Designing a minibinder for an HxlR-family transcriptional regulator from Actinomycetes

Target: MNKDGCEVFVSDCHVRAAVELINHTWDPVVVSALRMGPTRRSVLLGRISGASDKVLTESLRRLTSHGLVTRASSESRRDTALYELTALGASFASGPLAHLAEWAAEHQVELSSRQPPAGGGRTSEPA

Starting binder: SDELENMIKVMRKQIKELKGMKSPKAKRILRMLRALLRKMQKLYDRRKRGDDDDDDDELRRIIKEFALAQIIFFNFMFDIAAQN

The two are predicted to dock like this:
């Protein structure tokens, strides 16, 4: 971490960029789905079936602009386009995202079984 | 509403796929998916009856839970495939 643009002790820039990757509901899902290799857009849409076509388009655009995803296909039309993770995208998927997934799976009972914190006090935010 | 119905369909398929697996991790993920499916089904049934109390906020929360569940599921399935 060194001086270059907004990097000098504006670690908020770097942290913010990483947070934005996981702040969008579908961006990390798309990354996870692409771990298996280059994937046609239509297949990807089916795999994340909770997202609309428009939402997937926006997600792919953001991920591409951040350098995590690229079109892997030849010069085909968008309906035959193949998307794949870049080296950076694969690093994110196999590192922090995989660790998040493993931790969440290991602790999901504890996280989802907890008593509602919205009891009588002002102890914590409700869910 | 089409989003919720589609998510329910996907979850049912994923649950069926996981039921055939013996690993403790697969069982934990299965419990997570079943719990979420119950929430989704309840919301779906309420919307069908027109009984909508703050349903948009609940749907937004469910969509985020679903997205996390998909990340966990895809990561697990990738790990399984990588072992074969």
């Amino acid at each position: 971490m060194n001086k270059d643009g907004c990097e000098v002790f504006v670690s908020d820039c770097h942290v913010r960029a990483a947070v934005e990757l996981i702040n969008h509901t579908w961006d990390p899902v798309v990354v996870s789905a692409l771990r298996m290799g280059p994937t046609r857009r239509s297949v990807l849409l089916g795999r994340i079936s909770g997202a609309s076509d428009k939402v997937l388009t926006e997600s792919l655009r953001r991920l591409t602009s951040h350098g995590l995803v690229t079109r892997a296909s030849s010069e085909s039309r968008r309906d035959t386009a193949l998307y794949e993770l870049t080296a950076l995208g694969a690093s994110f998927a196999s590192g922090p995202l995989a660790h998040l997934a493993e931790w969440a799976a290991e602790h999901q009972v504890e996280l989802s079984s907890r008593q509602p914190p919205a009891g009588g006090g002002r102890t914590s935010e409700p869910a | 509403s089409d989003e919720l119905e589609n998510m329910i369909k996907v979850m049912r398929k994923q649950i069926k796929e996981l039921k055939g697996m013996k690993s403790p991790k697969a069982k934990r993920i299965l419990r997570m998916l079943r719990a979420l499916l119950r929430k989704m089904q309840k919301l779906y049934d309420r919307r069908k009856r027109g009984d909508d109390d703050d349903d948009d906020d609940e749907l937004r929360r469910i969509i985020k839970e679903f997205a996390l569940a998909q990340i966990i599921f895809f990561n697990f399935m990738f790990d399984i495939a990588a072992q074969n």

All structures and outcomes here are computed predictions, untested by experiment.

Q: Trial 1 makes R28Q and I29L in the binder's second helix. Arg28 grazes target Ala105, Glu106 and Gln108; Ile29 grazes Ala105. True or false: these mutations would cost some binding.

A: False; predicted binding is retained, and the starting design remains the running best. Gln28 still brushes target Ala105, while Leu29 has no lasting contact. Such faint contacts probably contribute little.

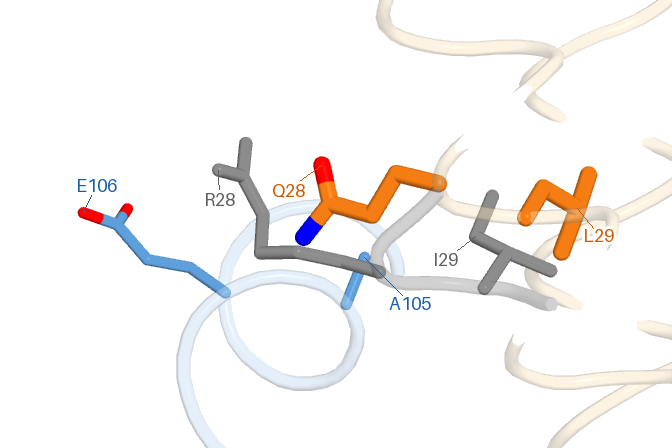
R28Q and I29L near target Ala105 and Glu106, with old side chains gray, new ones orange and target residues blue. Here and below, any dashes link polar atoms that lie close in one sampled model; the text follows the consensus of the predictions, so the two can differ.

Q: Trial 2 makes E3Q and F78Y. Glu3, in the first helix, skims target Gly50; Phe78, in the third, rests against target Arg35 and Met36. Is this predicted to improve on the running best?

A: Yes, an improvement, and both mutations carry forward. Gln3 hydrogen-bonds to the target backbone at Gly50, and Tyr78 keeps the old ring's contacts. Glutamine can donate a hydrogen bond where glutamate cannot, which may help, though neither mutation is tested alone.

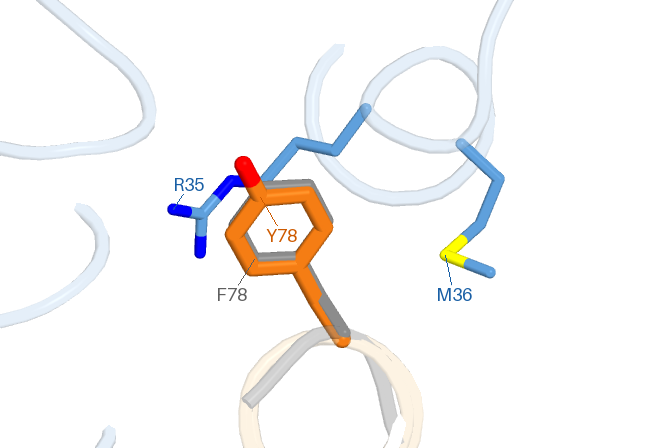
F78Y beside target Arg35 and Met36.

Q: Trial 3 makes M32T and I71L. Met32 touches target Gln108; Ile71, in the third helix, nestles against target Pro28, Val29 and Leu97. Which way does predicted affinity shift?

A: Downward, so both are dropped. Thr32 hydrogen-bonds to target Gln108, but Leu71 trades target Val29 for Ala101, which binder Ile72 stops touching. This hydrophobic patch may prefer isoleucine's branching.

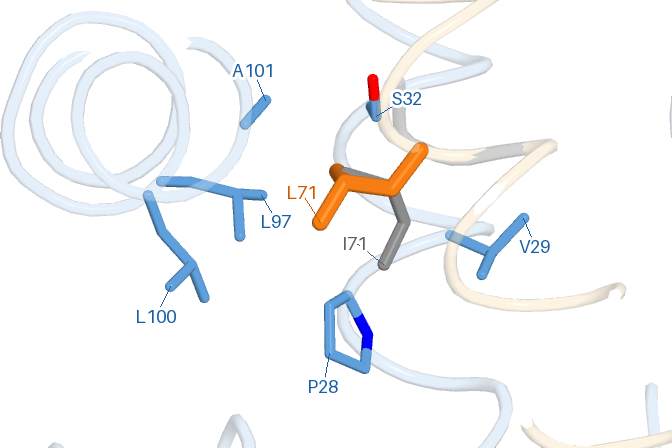
I71L among target Pro28, Val29, Leu97 and Ala101.

Q: Trial 4 makes Q3H and F74W. Gln3 bonds to target Gly50; Phe74 lies against target Ser32, Ala33 and Arg47. Statement: this would impair recognition. True?

A: True, predicted recognition suffers, and neither is kept. His3 touches target Gly50, Ala51 and Ser52, and Trp74 adds target Met36, but the Gly50 hydrogen bond disappears. Broader contact may not repay that loss, or tryptophan may be too bulky.

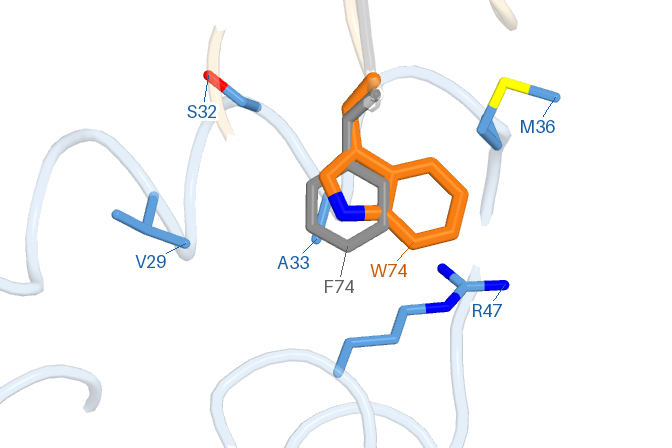
F74W near target Ser32, Ala33, Met36 and Arg47.

Q: Trial 5 makes R38I and K64I. Arg38 has no lasting target contact, and Lys64 only grazes target Thr25. True or false: some binding would be lost.

A: True, predicted binding weakens, and both are discarded. Ile38 stays clear of the target and Ile64 still grazes its Thr25, so the contacts offer no explanation.

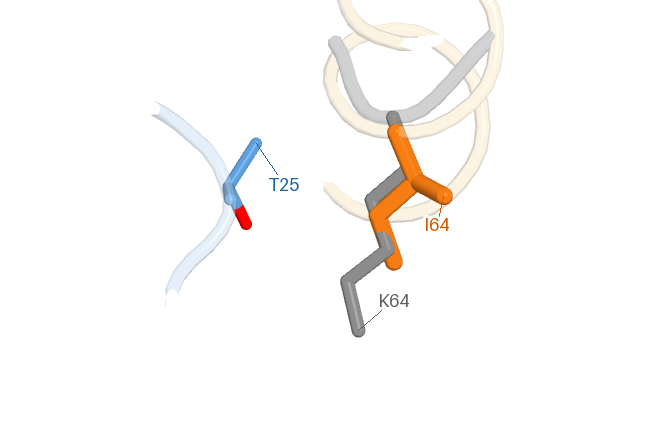
K64I beside target Thr25.

Q: Trial 6 makes I71S and A81F. Ile71 sits against target Pro28, Val29 and Leu97; Ala81 meets target Met36. Is this predicted to beat the running best?

A: No, a large step backward, and both are dropped. Ser71 only skims target Pro28, Val29 and Ser32, and Phe81 loses Met36. Binder Ala67 reaches target Thr25 and binder Asn75 bonds to target Ser32, but small, polar serine probably leaves the hydrophobic patch poorly covered.

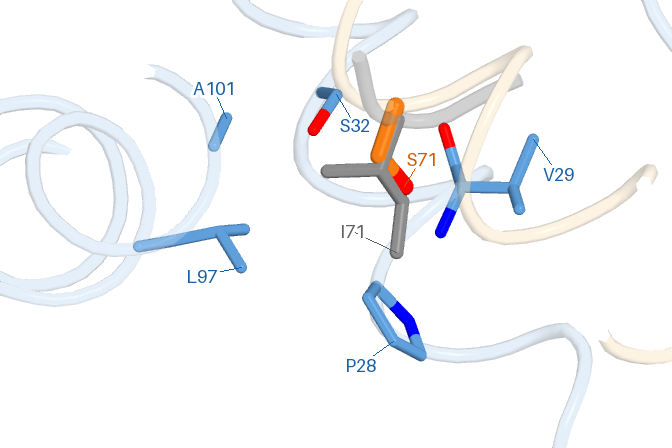
I71S amid target Pro28, Val29, Ser32 and Leu97.

Q: Trial 7 makes K25D and Y78Q. Lys25 lightly touches target Glu102; Tyr78 covers target Arg35 and Met36. Predict the direction of the affinity shift.

A: Downward; predicted affinity drops sharply, and neither stays. Asp25 has no lasting contact, and Gln78 keeps only target Arg35. Losing the ring against Met36 and placing an acid near Glu102 could both hurt.

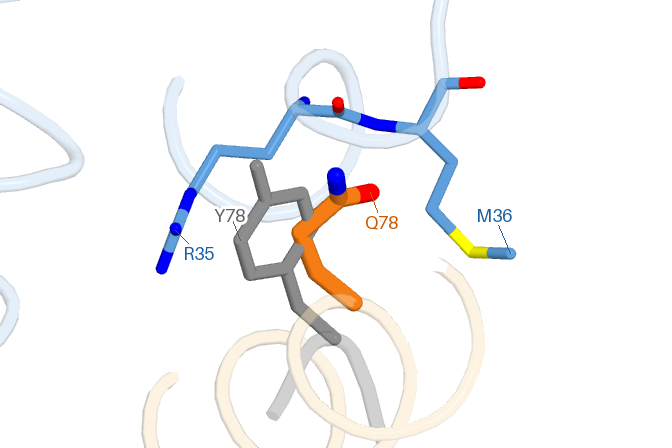
Y78Q facing target Arg35 and Met36.

Q: Trial 8 makes M7R and K64L. Met7 rests against target Gly50; Lys64 grazes target Thr25. Statement: recognition would be impaired. True?

A: True, severely so in the prediction, and both are discarded. Arg7 reaches target Trp26 and bonds to the Gly50 backbone, while Leu64 settles against Thr25. However, binder Gln3 loses its Gly50 bond and binder Asn6 leaves target Ser49, suggesting that arginine disturbs the first helix's fit.

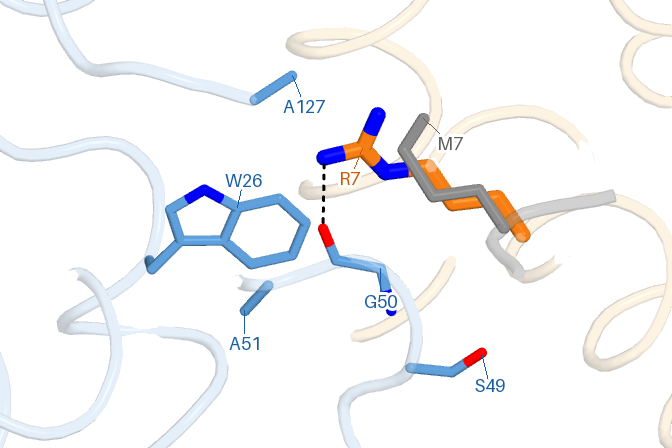
M7R near target Trp26, Ser49 and Gly50.

Q: Trial 9 makes V10M and L68M. Val10 touches target Ser49; Leu68 has no consistent target contact in the running best. True or false: these would cost some binding.

A: False; predicted binding improves, and both join the running best. Met10 keeps target Ser49, and Met68 reaches target Leu100. Methionine's long, flexible side chain plausibly extends the hydrophobic interface, though the mutations share the credit.

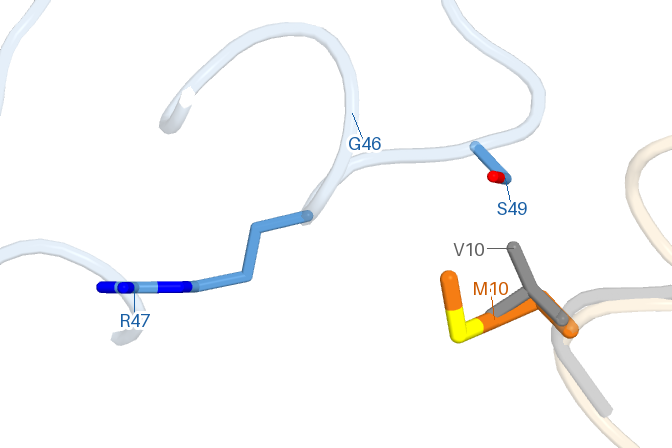
V10M beside target Gly46, Arg47 and Ser49.

Q: Trial 10 makes K39R and A67P. Lys39 has no lasting target contact; Ala67, in the third helix, meets target Trp26. Is an improvement predicted?

A: No, a large step backward, so neither is kept. Arg39 stays clear and Pro67 touches target Thr25 and Trp26, but binder Ile63 and Met68 lose target Trp26 and Leu100, respectively. Proline lacks the backbone hydrogen a helix needs and probably distorts this one.

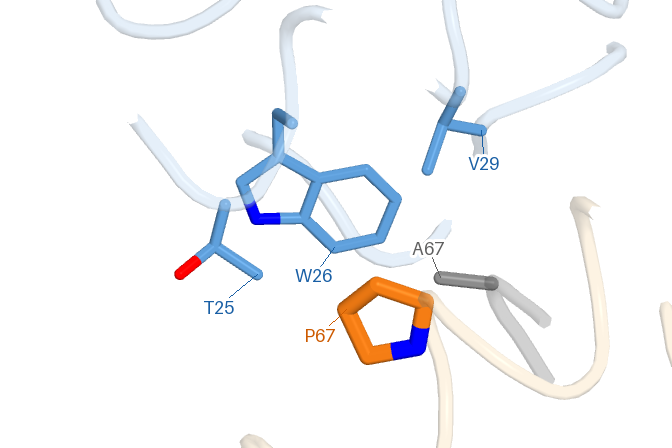
A67P near target Thr25, Trp26 and Val29.

Q: Trial 11 makes M10D and F66Y. Met10 touches target Ser49; Phe66 leans on target Trp26. Which way does predicted affinity move?

A: Neither direction, so the running best stands. Asp10 and Tyr66 keep the same partners, and binder Phe74 gains target Val29. Both positions seem tolerant, unless opposing effects cancel.

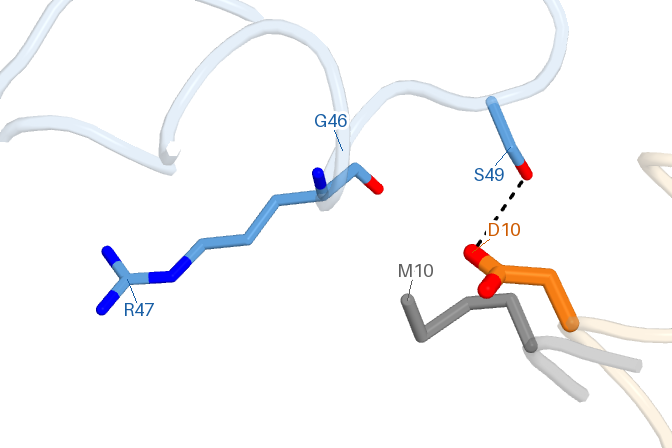
M10D beside target Gly46, Arg47 and Ser49.

Q: Trial 12 makes R28Y and M32L. In the running best, Arg28 forms a salt bridge with target Glu106, and Met32 touches target Gln108. Statement: this would impair recognition. True?

A: True, predicted recognition falls steeply, and both are dropped. Tyr28 bonds to target Ala105's backbone, while Leu32 only brushes Gln108. Binder Met68, Ile72 and Asn75 lose target Leu100, Ala104 and Ala98, respectively. Since glutamine was tolerated at position 28, disturbed packing seems a likelier cause than the lost charge alone.

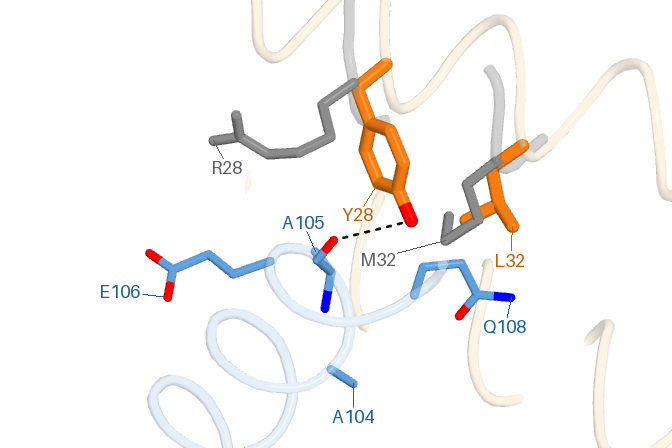
R28Y and M32L along target Ala105, Glu106 and Gln108.

Q: Trial 13 makes F74L and Y78R. Phe74 contacts target Ser32, Ala33 and Arg47; Tyr78 covers target Arg35 and Met36. True or false: some binding would be lost.

A: True, predicted binding falls, and neither stays. Leu74 misses target Arg47, and binder Met10 leaves target Ser49. Arg78 keeps both partners and bonds to Arg35's backbone, but brings two positive charges together, which probably costs affinity.

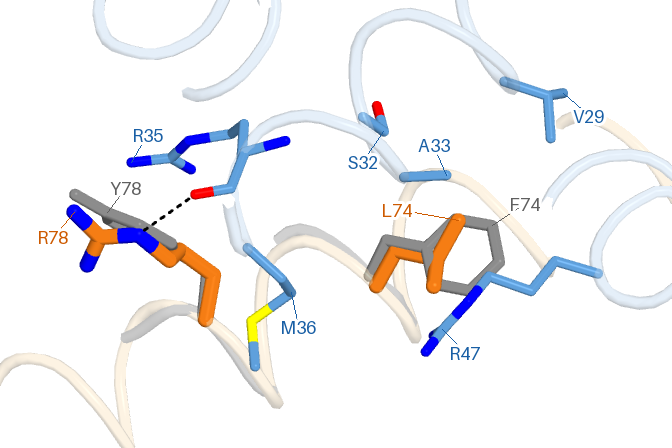
F74L and Y78R near target Ser32, Arg35, Met36 and Arg47.

Q: Trial 14 makes F66L and D79N. Phe66 leans on target Trp26; Asp79 sits near the like-charged target Glu102. Is this predicted to surpass the running best?

A: No, a step backward, and both are discarded. Asn79 removes the charge conflict and Leu66 still meets target Trp26. Binder Gln70 gains target Val29 and Ser49, but binder Ile63 leaves Trp26 and Gln3 no longer nestles against target Gly50. An aromatic ring at 66 may seat this region better.

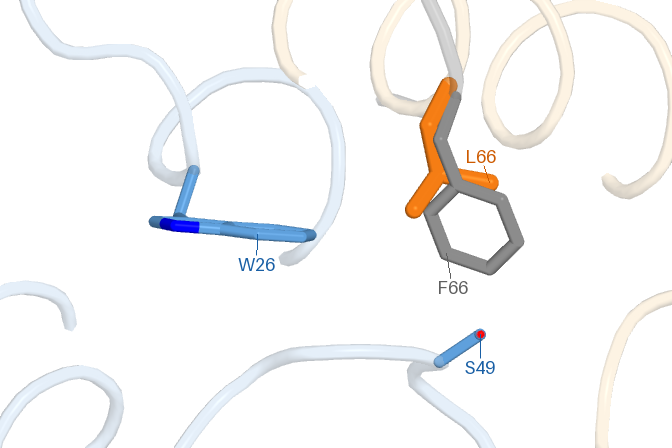
F66L beside target Trp26 and Ser49.

Q: Trial 15 makes I63D and F66Y. Both original residues rest against target Trp26. Predict the direction of the affinity shift.

A: Neither; affinity is likely unchanged, and the running best stands. Both replacements keep Trp26, and Tyr66 bonds to target Ile48's backbone. Binder Gln3 loses target Gly50, perhaps offsetting that gain.

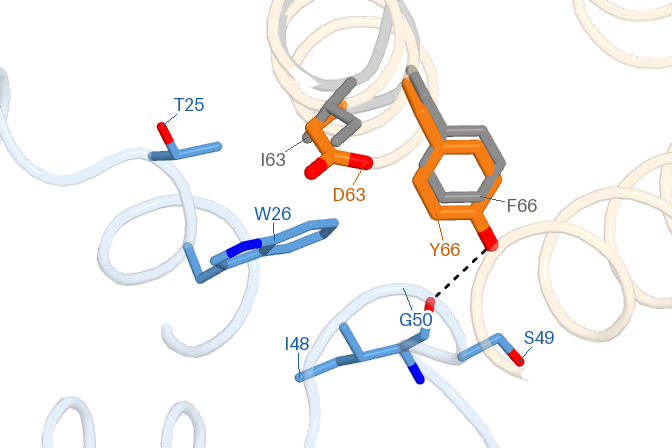
F66Y and I63D near target Trp26, Ile48 and Gly50.

Q: Trial 16 makes K48Q and F74L. Lys48 has no lasting target contact; Phe74 meets target Ser32, Ala33 and Arg47. Statement: recognition would be impaired. True?

A: Not true; predicted recognition stays steady, though neither is adopted. Gln48 stays clear, Leu74 again misses target Arg47, and neighboring contacts reshuffle. Leucine seems adequate here, which points to Y78R as the likelier problem in trial 13.

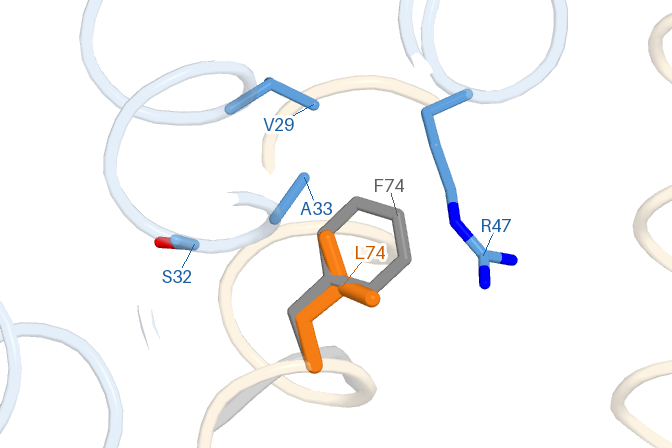
F74L near target Ser32, Ala33 and Arg47.

Q: Trial 17 makes N6D and F66Y. Asn6 skims target Ser49; Phe66 leans on target Trp26. True or false: these would cost some binding.

A: False; predicted binding improves, and both carry forward. Asp6 makes a backbone hydrogen bond with target Ser49. Tyr66 keeps Trp26 and also bonds to Ser49's backbone, which phenylalanine, lacking a hydroxyl, cannot do. F66Y only tied in earlier pairings, so the gain may need both mutations.

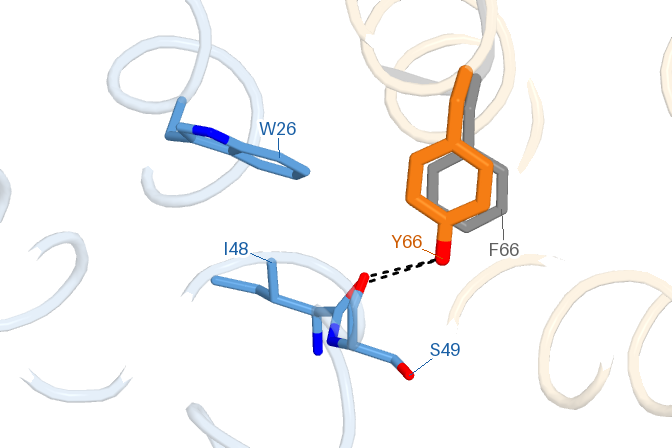
F66Y among target Trp26, Ile48 and Ser49.

Q: Trial 18 makes Q3E and Y66F. Gln3 and Tyr66 bond to the target backbone at Gly50 and Ser49, respectively. Is an improvement predicted?

A: No, a large step backward, and both are dropped. Glu3 still touches target Gly50 and Phe66 keeps Trp26, but both hydrogen bonds vanish, as does binder Asp6's bond to Ser49. These bonds probably support one another.

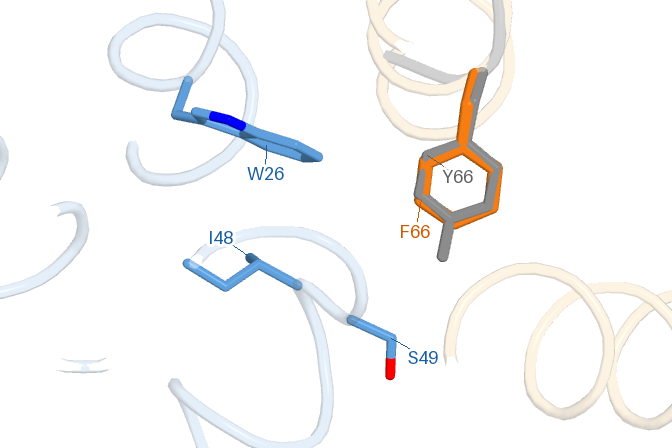
Y66F beside target Trp26, Ile48 and Ser49.

The overall best design comes from trial 17, carries E3Q, N6D, V10M, F66Y, L68M and F78Y, and is predicted to bind far better than the start.

Final binder: SDQLEDMIKMMRKQIKELKGMKSPKAKRILRMLRALLRKMQKLYDRRKRGDDDDDDDELRRIIKEYAMAQIIFFNFMYDIAAQN

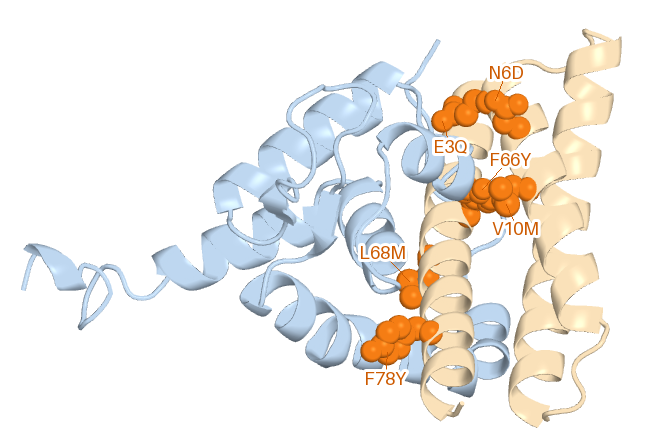
The final complex, with the target pale blue, the binder pale orange and side chains changed from the start as orange spheres.

The predictions favor a third helix that lays hydrophobic side chains across the target: Ile71 against Pro28, Val29 and Leu97, Met68 against Leu100, and Ile72 against Ala101, Ala104 and Ala105. They favor phenylalanine or leucine at binder position 74 and an aromatic ring at 78, over target Arg35 and Met36. Binder Asn75, never varied, bonds to target Arg35 and Glu102.

At the target's Ser49–Gly50 loop, they favor hydrogen bonds from binder Gln3, Asp6 and Tyr66, whose ring also meets target Trp26. Methionine is favored at binder positions 7 and 32.

With the caution that mutations come in pairs, the predictions argue against proline at binder position 67, serine or leucine at 71, arginine at 7 or 78, an acid at 25, and hydrophobic replacements for Lys64.